Nanobody mutants against the plastid ribosomal protein L9 of Dictyosteliales: a sequential record

The target was the chloroplastic 50S ribosomal protein L9 from Dictyosteliales, a protein of the large ribosomal subunit; the chain used may be one domain of it. The binder was a nanobody (VHH) of 121 residues. Both chains are numbered sequentially as shown, so the nanobody numbers follow no antibody scheme.

Target sequence: MISSFCLKNNKSSLSLVTSTLRQTESKSYYATEKKKVSVILSEDIPKVGQKGEELEVSKGFARNFFFMKGLAVHATHENRKLYEEFSKKIDYSSRIAEKNNAKAIKSLKKDPKITVMRRSTASGVPVETITPENISYSLKRRRGVIIDSANIIFPDQINTFGDHNIKVVFGPVEIEAVVQFGML

Starting nanobody sequence: QVQLVESGGGSVQAGGSLRLSCAASGVISSNTIMGWFRQAPGKQREFVAAIFAGSGRTYYADSVKGRFTITRDNAKNTMYLQMDSLKPEDTAVYYCNAQTLGSGYGFEEYWGQGTQVTVSS

Backbone model:
């Protein structure tokens, strides 16, 4: 997420990047200060980003590494304008997909239980079977994560109430999850 | 979620060597930068060395350049800091750090708990 901290054209206004934390000051800064800053890459960095790309990095790495080694500049209005021609050429499409996958993996690892609810018949059987599309839709609506239903693998049909183990696949990464199928 | 666990700290005489390890217990993506920071008593935490997980490109603080070497073993998901020609001023708590860089990847940062390195005269 890009920081809501808007950097002005005055580079000195980035004192938060240079702030040094003492033990007592650490607690104060934790309550009032963002731990990340926006920077613009001044050169291509393989697997990370392209010249002109804005990234969020930690204040420690920004001050002591990115700026000191000349790998990035502050994301000020002036620097955004200077890098505008490089910024226009950046293709984010594959990185948007990677971001969606990373967000989904994080969400599923934090909470692997996915609740869906359906009505039952008179005999206590669900009126419909749960599909991978139902799970994809629920995750998008409830958690804001985007997962293609083709990547949601049901080892067995989900046609009874109760807990059902499933897998969600992101290339070589597999995440185990549980569909908790409940009665309305 | 990534958890970082440091090991390899200890006491050594000046001129000696130590190798620090930082084992990661989660997925380290190619857009991750890993590194070492250190904090001596009464001083601010300072950058020591960094490595980009994807490219393997490394960077060092001037105070350790030529003496310290950072490496990463992708198969073991572990980063190392080989510290040679140690000086008393290298005495500090060494912290492993990892961060996924923002923009399309989302920013996340993780720290280890630190390991003590003490260099005697």
């Amino acid at each position: 997420m890009i920081s809501s901290f808007c950097l002005k054209n005055n580079k000195s206004s980035l004192s938060l990047v240079t702030s040094t934390l003492r033990q007592t000051e650490s607690k104060s800064y934790y309550a009032t200060e963002k731990k990340k800053v926006s920077v613009i890459l001044s050169e291509d960095i393989p697997k990370v980003g392209q010249k002109g790309e804005e990234l969020e990095v930690s204040k420690g790495f920004a001050r002591n590494f990115f700026f000191m080694k000349g790998l990035a500049v502050h994301a000020t209005h002036e620097n955004r304008k200077l890098y505008e021609e490089f910024s226009k050429k950046i293709d984010y499409s594959s990185r948007i997909a990677e971001k969606n996958n990373a967000k989904a993996i994080k969400s599923l690892k934090k909470d692997p239980k996915i609740t869906v609810m359906r009505r039952s018949t008179a005999s206590g059987v669900p009126v419909e079977t749960i599909t991978p599309e139902n799970i994809s839709y629920s995750l998008k609506r409830r958690r804001g994560v985007i997962i293609d239903s083709a990547n949601i693998i049901f080892p067995d049909q989900i046609n009874t109430f109760g807990d059902h183990n499933i897998k969600v696949v992101f290339g070589p990464v597999e995440i185990e999850a549980v569909v908790q199928f409940g009665m309305l | 979620q990534v958890q970082l666990v440091e090991s390899g700290g200890g006491s050594v005489q000046a001129g000696g060597s130590l190798r620090l390890s930082c084992a990661a217990s989660g997925v380290i993506s190619s857009n991750t930068i890993m590194g070492w920071f250190r904090q001596a008593p009464g001083k601010q935490r300072e950058f020591v060395a960094a490595i980009f997980a994807g490219s393997g490109r490394t960077y060092y603080a001037d105070s350790v350049k030529g003496r310290f070497t950072i490496t990463r073993d992708n198969a073991k998901n572990t980063m190392y800091l080989q510290m040679d020609s140690l000086k008393p001023e290298d005495t500090a708590v060494y912290y492993c750090n990892a961060q996924t860089l923002g923009s399309g990847y989302g920013f996340e940062e993780y720290w280890g708990q630190g390991t003590q390195v003490t260099v005697s005269s």

The site lay where several elements of the target meet. A strand running from target Glu53 to Ser58 alternates acidic and hydrophobic residues. Beside it, a helix presents the aromatic residues Phe61, Phe65 and Phe66, then Lys69. A loop from Glu43 to Gly49 carries Pro46, Lys47 and Val48, and Lys36 and Arg95 add positive charge nearby. The surface therefore offers greasy patches bordered by charges of both signs.

All structures and all binding outcomes described here were computed from predicted interfaces; none has been measured. Each mutant was compared with the incumbent, the best design up to that point. No dependable model of the starting nanobody on the target was available, so its contacts cannot be described.

1. The first mutant carried p.Asn97Trp and p.Phe107Tyr, both in CDR3, the first near the start of the loop and the second in its later half. What either original residue touched was unknown. The interaction between the target and the double mutant was predicted to suffer, and the starting design remained the incumbent. The mutant's interface was not dependably modelled either, so the contacts offer no explanation, and the two mutations cannot be separated.

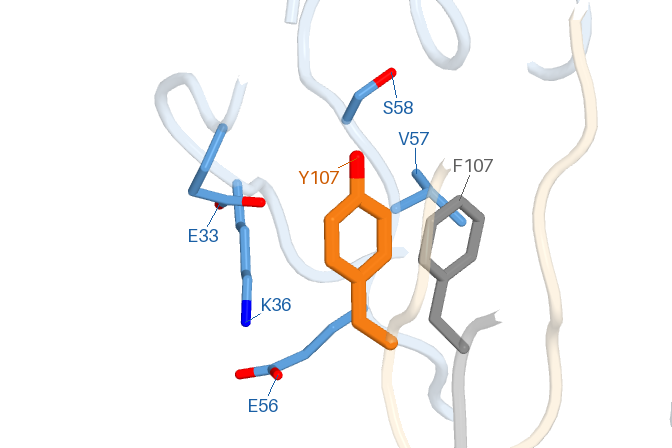
Close-up of p.Phe107Tyr with target Glu33, Lys36, Glu56, Val57 and Ser58; the old side chain is gray, the new one orange and the target's residues blue. The close-ups each come from a single predicted structure, whose polar contacts are dashed; a bond that most other predictions lack is treated as absent in the text.

2. The next mutant combined p.Ser30Asp in CDR1 with p.Tyr105Glu in CDR3. The earlier contacts of Ser30 and Tyr105 were again unknown. The mutant's grip on the target was predicted to be tighter than before, and both mutations were carried forward. In the new model Asp30 lay against target Lys47, a pairing of opposite charges that may have helped. Glu105 formed a backbone-to-backbone hydrogen bond with target Glu56, although the two acidic side chains were close enough to repel. The share of each mutation is unknown.

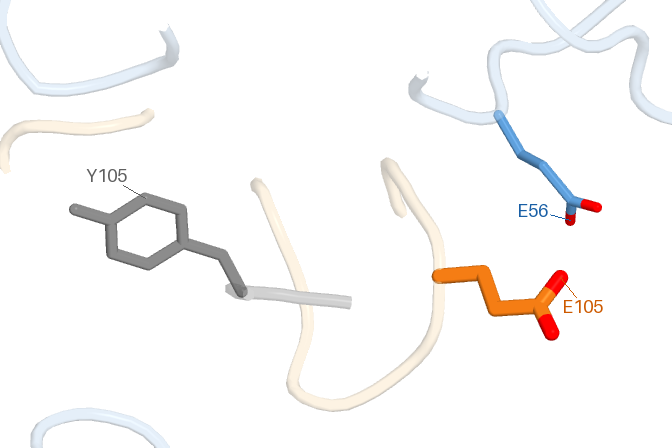
Close-up of p.Tyr105Glu with target Glu56, the old binder laid onto the new pose.

3. A single mutation, p.Gln99Leu, was then made in CDR3, where Gln99 rested against the ring of target Phe61. Binding after this mutation was predicted to be about on par with that of the incumbent, which was kept with Gln99. Leu99 still touched Phe61, though the pose moved somewhat. Both side chains can evidently lie against an aromatic ring, which may be why little changed.

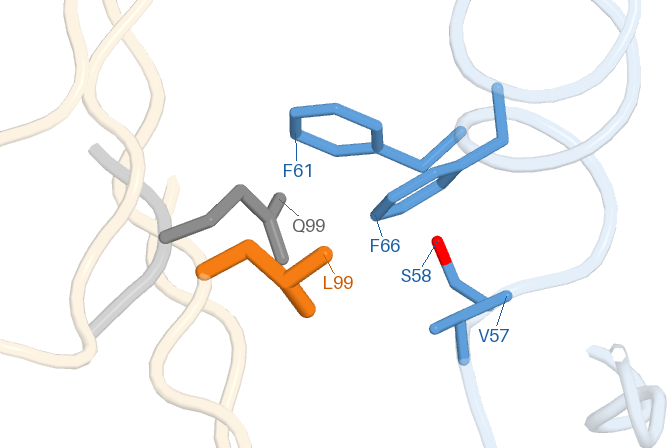
Close-up of p.Gln99Leu with target Val57, Ser58, Phe61 and Phe66.

4. The mutation p.Gly106Thr was also made alone. Gly106, in CDR3, made only marginal contact with target Glu56. The interaction between the target and the mutant was predicted to benefit greatly, and Thr106 was carried forward. Thr106 sat against target Lys36 and Glu56, while the neighboring Glu105 and Phe107 now reached target Leu55. A salt bridge between binder Arg57 and target Glu43 disappeared as the pose shifted. The likely reason for the gain is that threonine supplies a side chain where glycine has none.

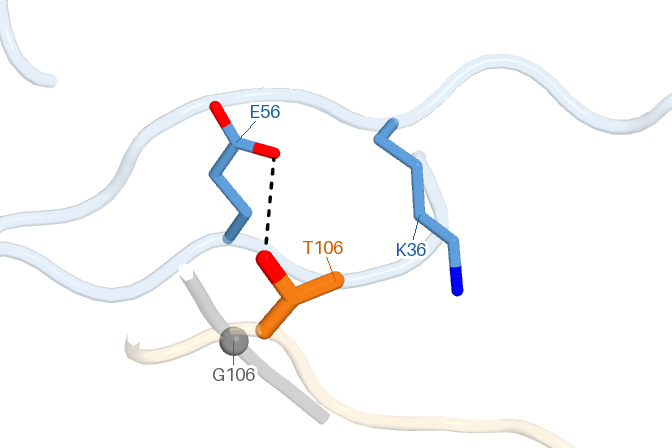
Close-up of p.Gly106Thr with target Lys36 and Glu56.

5. Two adjacent CDR3 positions were changed together, p.Thr106Ser and p.Phe107Asn. Thr106 touched target Lys36 and Glu56. Phe107 lay among target Val48, Leu55, Val57 and Phe66, and its backbone hydrogen-bonded to Lys36 and to the backbone of Glu56. The mutant's grip on the target was predicted to be much looser than before, so neither mutation was kept. Ser106 had no steady contact. Asn107 kept the backbone bond to Lys36 and its side chain bonded to the backbone of Glu56, but the hydrophobic contacts were gone. A small polar side chain probably cannot replace phenylalanine in that greasy setting, though the pair does not isolate this.

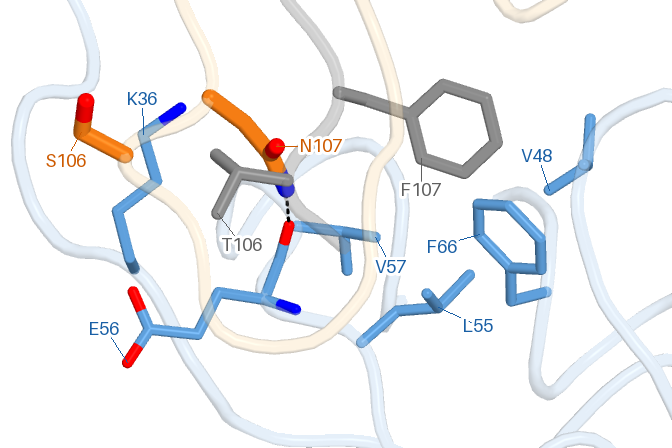
Close-up of p.Phe107Asn and p.Thr106Ser with target Lys36, Val48, Leu55, Glu56, Val57 and Phe66.

6. The mutation p.Gln99Leu was made again, this time in the incumbent carrying Thr106. Gln99 still rested on target Phe61. Binding after the mutation was predicted to be far worse than that of the incumbent, and Gln99 stayed. No trustworthy interface was modelled for Leu99, so the contacts do not show why a swap that had been neutral earlier was now so costly. The effect appears to depend on the rest of the binder.

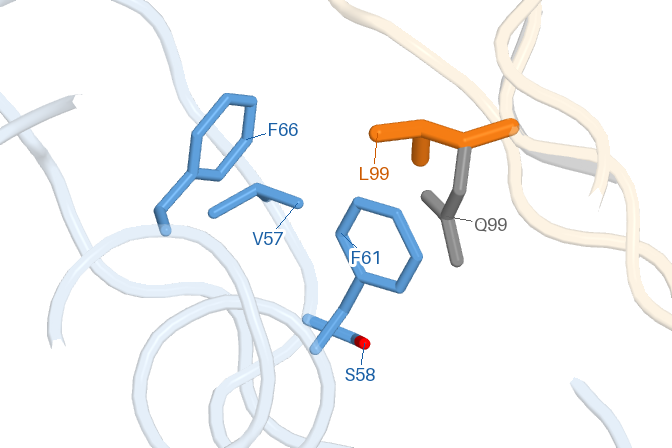
Close-up of p.Gln99Leu with target Val57, Ser58, Phe61 and Phe66, the variant laid onto the earlier design's pose.

7. Two acidic CDR3 residues were replaced in p.Glu105Tyr and p.Glu109Ile. Glu105 formed a salt bridge with target Arg95, touched Leu55 and bonded backbone to backbone with Glu56; Glu109 hydrogen-bonded to target Ser58. The interaction between the target and the double mutant was predicted to suffer severely, and both glutamates were retained. The mutant's contacts could not be modelled reliably. Neither tyrosine nor isoleucine carries the charge needed for a salt bridge, a plausible but unproven cause.

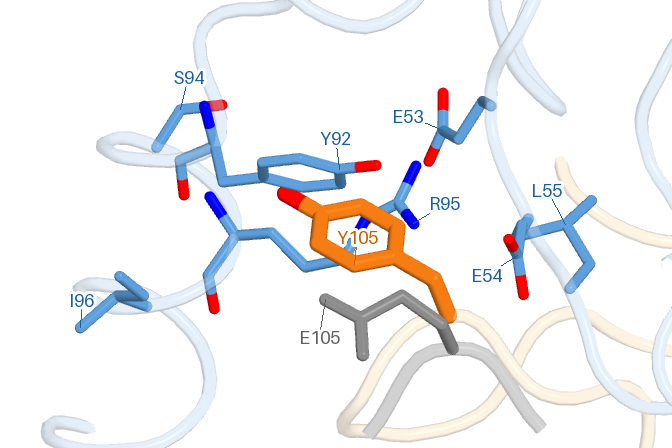
Close-up of p.Glu105Tyr with target Glu53, Glu54, Leu55, Tyr92, Ser94, Arg95 and Ile96, the variant laid onto the earlier design's pose.

8. The next mutant joined p.Thr106Glu to p.Glu109Trp. Thr106 sat against target Lys36 and Glu56, and Glu109 was hydrogen-bonded to target Ser58. The double mutant's grip on the target was predicted to be much looser than before, and neither mutation was adopted. Its interface was again unresolved. An acid at position 106 would be expected near target Glu56, where like charges could repel, but the loss of Glu109 may have mattered as much.

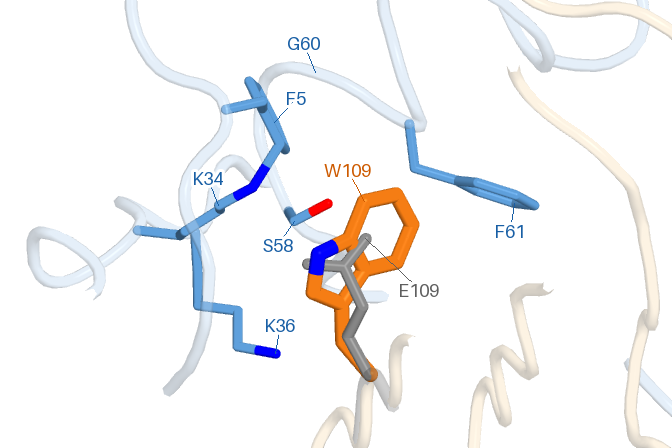
Close-up of p.Glu109Trp with target Phe5, Lys34, Lys36, Ser58, Gly60 and Phe61, the variant laid onto the earlier design's pose.

9. Here p.Ser55Thr in CDR2 accompanied p.Phe107Trp in CDR3. Ser55 lay against target Pro46, and Phe107 occupied its hydrophobic setting of Val48, Leu55, Val57 and Phe66. Binding after these mutations was predicted to be far worse than that of the incumbent, which was left unchanged. Thr55 kept its contact with Pro46. Trp107 moved to target Lys35, Lys36, Glu56, Val57 and Ser58, and lost Val48, Leu55 and Phe66. The larger tryptophan probably did not fit as phenylalanine had.

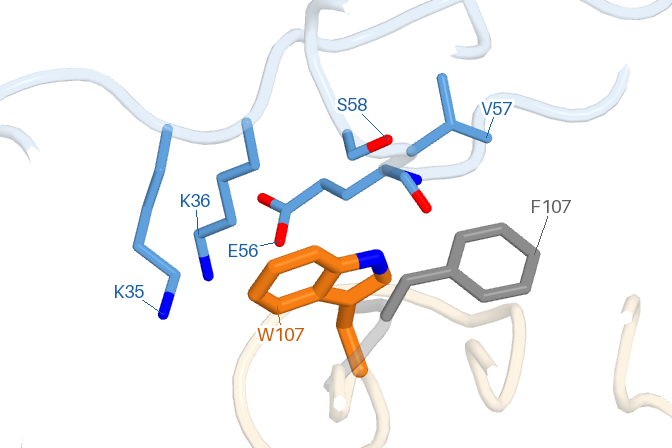
Close-up of p.Phe107Trp with target Lys35, Lys36, Glu56, Val57 and Ser58, the old binder laid onto the new pose.

10. Two residues facing the helix were changed to leucine, p.Ile33Leu in CDR1 and p.Tyr59Leu in CDR2. Ile33 touched target Phe61 and Phe66, while Tyr59 touched Phe65, Lys69 and Leu71. The interaction between the target and the double mutant was predicted to suffer badly, and Ile33 and Tyr59 were kept. The pose shifted and neither leucine held a steady contact. Leucine lacks the aromatic ring of tyrosine, which may explain part of the loss; the contribution of position 33 is unclear.

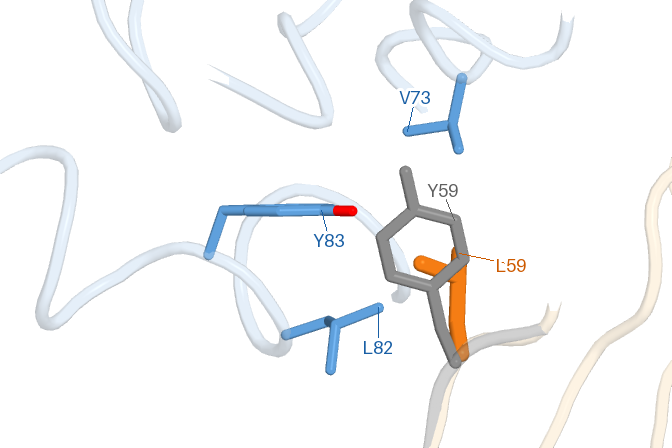
Close-up of p.Tyr59Leu with target Val73, Leu82 and Tyr83, the old binder laid onto the new pose.

11. The CDR3 mutations p.Gln99Ile and p.Glu108Tyr were made together. Gln99 rested on target Phe61, and Glu108 only grazed target Lys36. The double mutant's grip on the target was predicted to be much looser than before, so both original residues stayed. With no reliable model of the mutant, the contacts give no reason, and the cost cannot be assigned to either mutation.

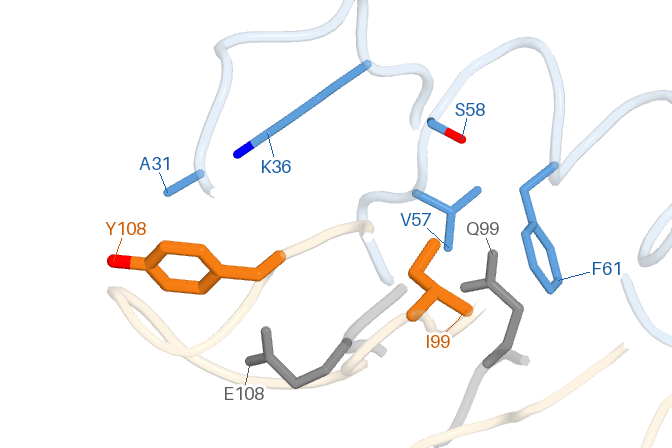
Close-up of p.Gln99Ile and p.Glu108Tyr with target Ala31, Lys36, Val57, Ser58 and Phe61.

12. The next pair was p.Ile33Val in CDR1 and p.Leu101Gln in CDR3. Ile33 lay against target Phe61 and Phe66, and Leu101 against target Val48. Binding after these mutations was predicted to be far worse than that of the incumbent, which again stood. The new contacts were not resolved. Valine is smaller than isoleucine and may fill the space between the phenylalanines less well, but the pair leaves this open.

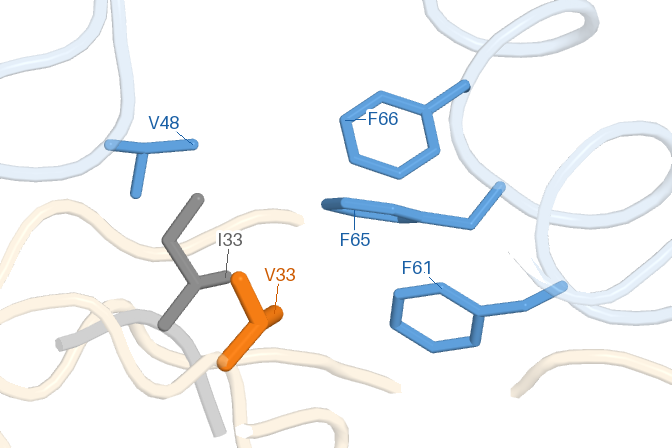
Close-up of p.Ile33Val with target Val48, Phe61, Phe65 and Phe66.

13. The mutation p.Ser29Gly was made alone in CDR1, at a residue with no steady contact with the target. The interaction between the target and the mutant was predicted to be essentially unaffected, and Ser29 was kept. Gly29 also made no steady contact. The pose shifted enough for binder Arg57 to regain its salt bridge with target Glu43, without a visible benefit overall. A residue away from the interface would be expected to matter little.

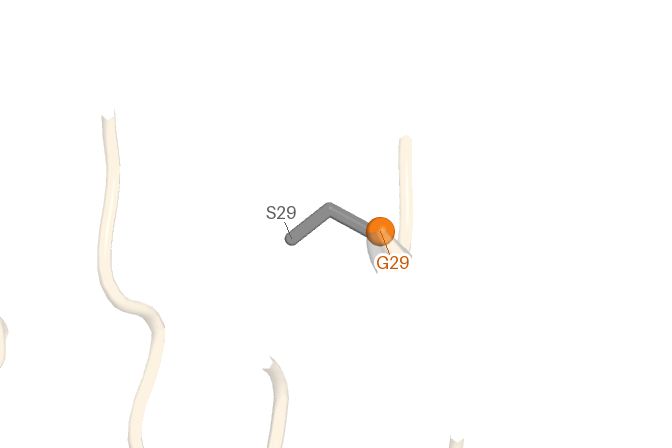
Close-up of p.Ser29Gly, the old binder laid onto the new pose, with no target residue close enough to be drawn.

14. Two CDR3 mutations followed, p.Gly102Thr and p.Glu105Arg. Gly102 had no steady contact, whereas Glu105 held its salt bridge with target Arg95, its contact with Leu55 and its backbone bond to Glu56. The double mutant's grip on the target was predicted to be tighter than before, and Thr102 and Arg105 were both carried forward. Arg105 now formed a salt bridge with target Glu53, and its side chain hydrogen-bonded to the backbone of Val48. It kept the contact with Leu55 and the backbone bond, despite lying near the like-charged Arg95. Binder Arg57 again paired with target Glu43. The new charge pairing may account for the gain, but Thr102, still without a steady contact, cannot be ruled out.

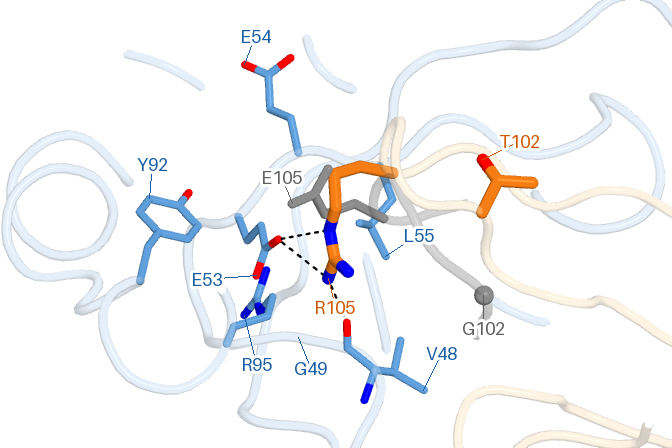
Close-up of p.Glu105Arg and p.Gly102Thr with target Val48, Gly49, Glu53, Glu54, Leu55, Tyr92 and Arg95.

15. The mutation p.Leu101Glu was made alone in CDR3, where Leu101 touched target Val48. Binding after the mutation was predicted to be about on par with that of the incumbent, and Leu101 was retained. Glu101 had no steady contact, and Phe107 lost its contacts with Val48 and Phe66. In exchange, binder Asn31 reached Val48, Glu108 formed a salt bridge with target Lys36, and Glu109 touched Ser58. These gains may have offset the losses.

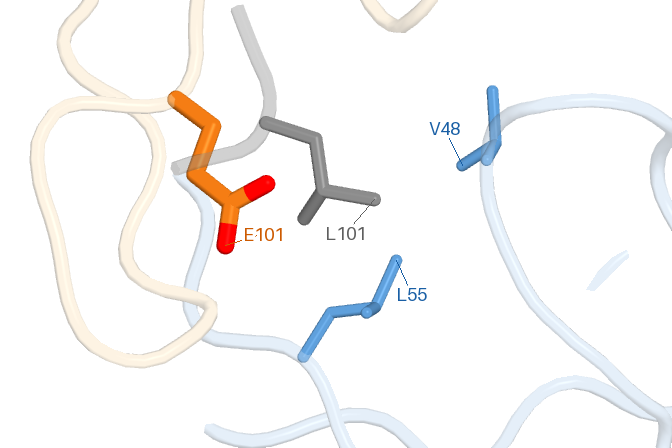
Close-up of p.Leu101Glu with target Val48 and Leu55.

16. The pair p.Gln99Val and p.Glu108Arg came next, both in CDR3. Gln99 rested on target Phe61, and Glu108 sat near the like-charged target Glu33. The interaction between the target and the double mutant was predicted to suffer, and neither mutation was adopted. Val99 still touched Phe61, but Arg108 barely met Glu33, so the reversed charge gained no firm partner. Phe107 also lost its contact with Val48, which may have contributed.

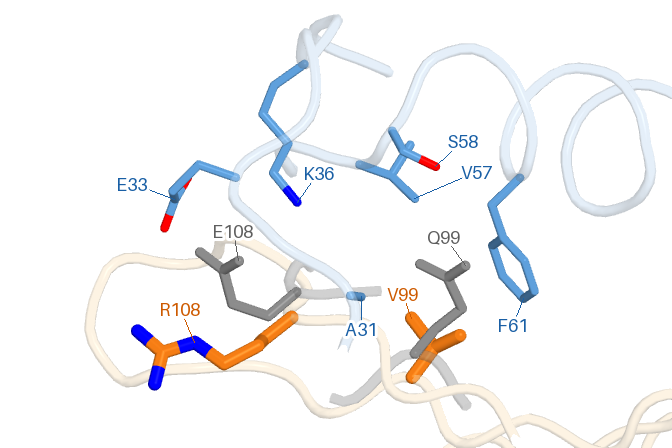
Close-up of p.Gln99Val and p.Glu108Arg with target Ala31, Glu33, Lys36, Val57, Ser58 and Phe61.

17. The last mutant carried p.Thr106Ser and p.Tyr110Arg in CDR3. Thr106 sat against target Lys36 and Glu56, and Tyr110 against target Ala31. The double mutant's grip on the target was predicted to be neither clearly tighter nor looser than before, and the incumbent was kept. Ser106 hydrogen-bonded to Lys36, while Arg110 made no steady contact. Serine retains the hydroxyl group of threonine, which may be why the change was tolerated.

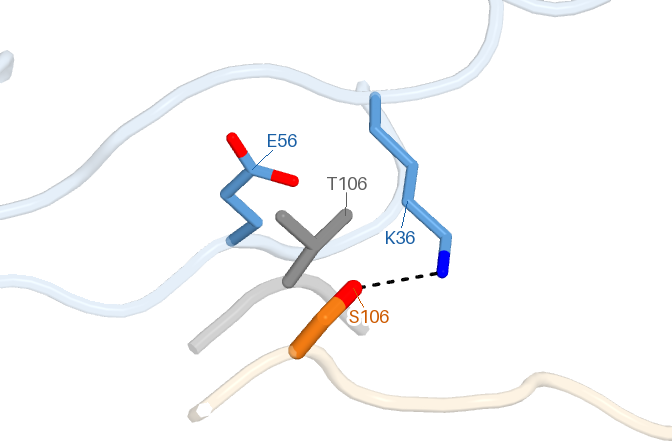
Close-up of p.Thr106Ser with target Lys36 and Glu56.

The best design overall was therefore the mutant of paragraph 14. It differed from the start by p.Ser30Asp, p.Gly102Thr, p.Tyr105Arg and p.Gly106Thr, and was predicted to bind far better than the starting nanobody.

Final nanobody sequence: QVQLVESGGGSVQAGGSLRLSCAASGVISDNTIMGWFRQAPGKQREFVAAIFAGSGRTYYADSVKGRFTITRDNAKNTMYLQMDSLKPEDTAVYYCNAQTLTSGRTFEEYWGQGTQVTVSS

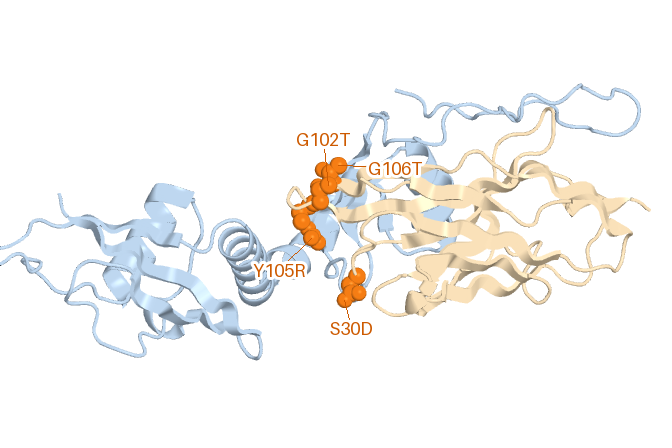
The whole final complex, with the target in pale blue, the binder in pale orange and the side chains that differ from the start as orange spheres.

Taken together, the predictions favor a binder that covers the target's greasy patches and meets the charges around them. CDR3 carries much of this interface. Position 107 favors phenylalanine, set among target Val48, Leu55, Val57 and Phe66; tyrosine, asparagine and tryptophan all appeared in weaker mutants, though always with a second mutation. Position 106 needs a small side chain with a hydroxyl group: threonine alone was far better than glycine, serine seemed tolerable, and glutamate occurred only in a failing pair.

Position 105 favors a charged side chain with a partner, either glutamate facing target Arg95 or, apparently better, arginine facing target Glu53. Glutamine is the safest choice at position 99, against target Phe61, since leucine was neutral in one background and very costly in another. Ile33 and Tyr59 cover the helix phenylalanines and are best left alone, although each was tested only in pairs. Asp30 beside target Lys47, and Glu109 bonded to target Ser58, also look worth keeping, with the same reservation.

Positions 29 and 101 tolerated single mutations, and 110 appeared tolerant within a pair. What the predictions advise against is a small polar residue or a bulkier ring at position 107, the loss of charge at 105, and an acid at 106 close to target Glu56.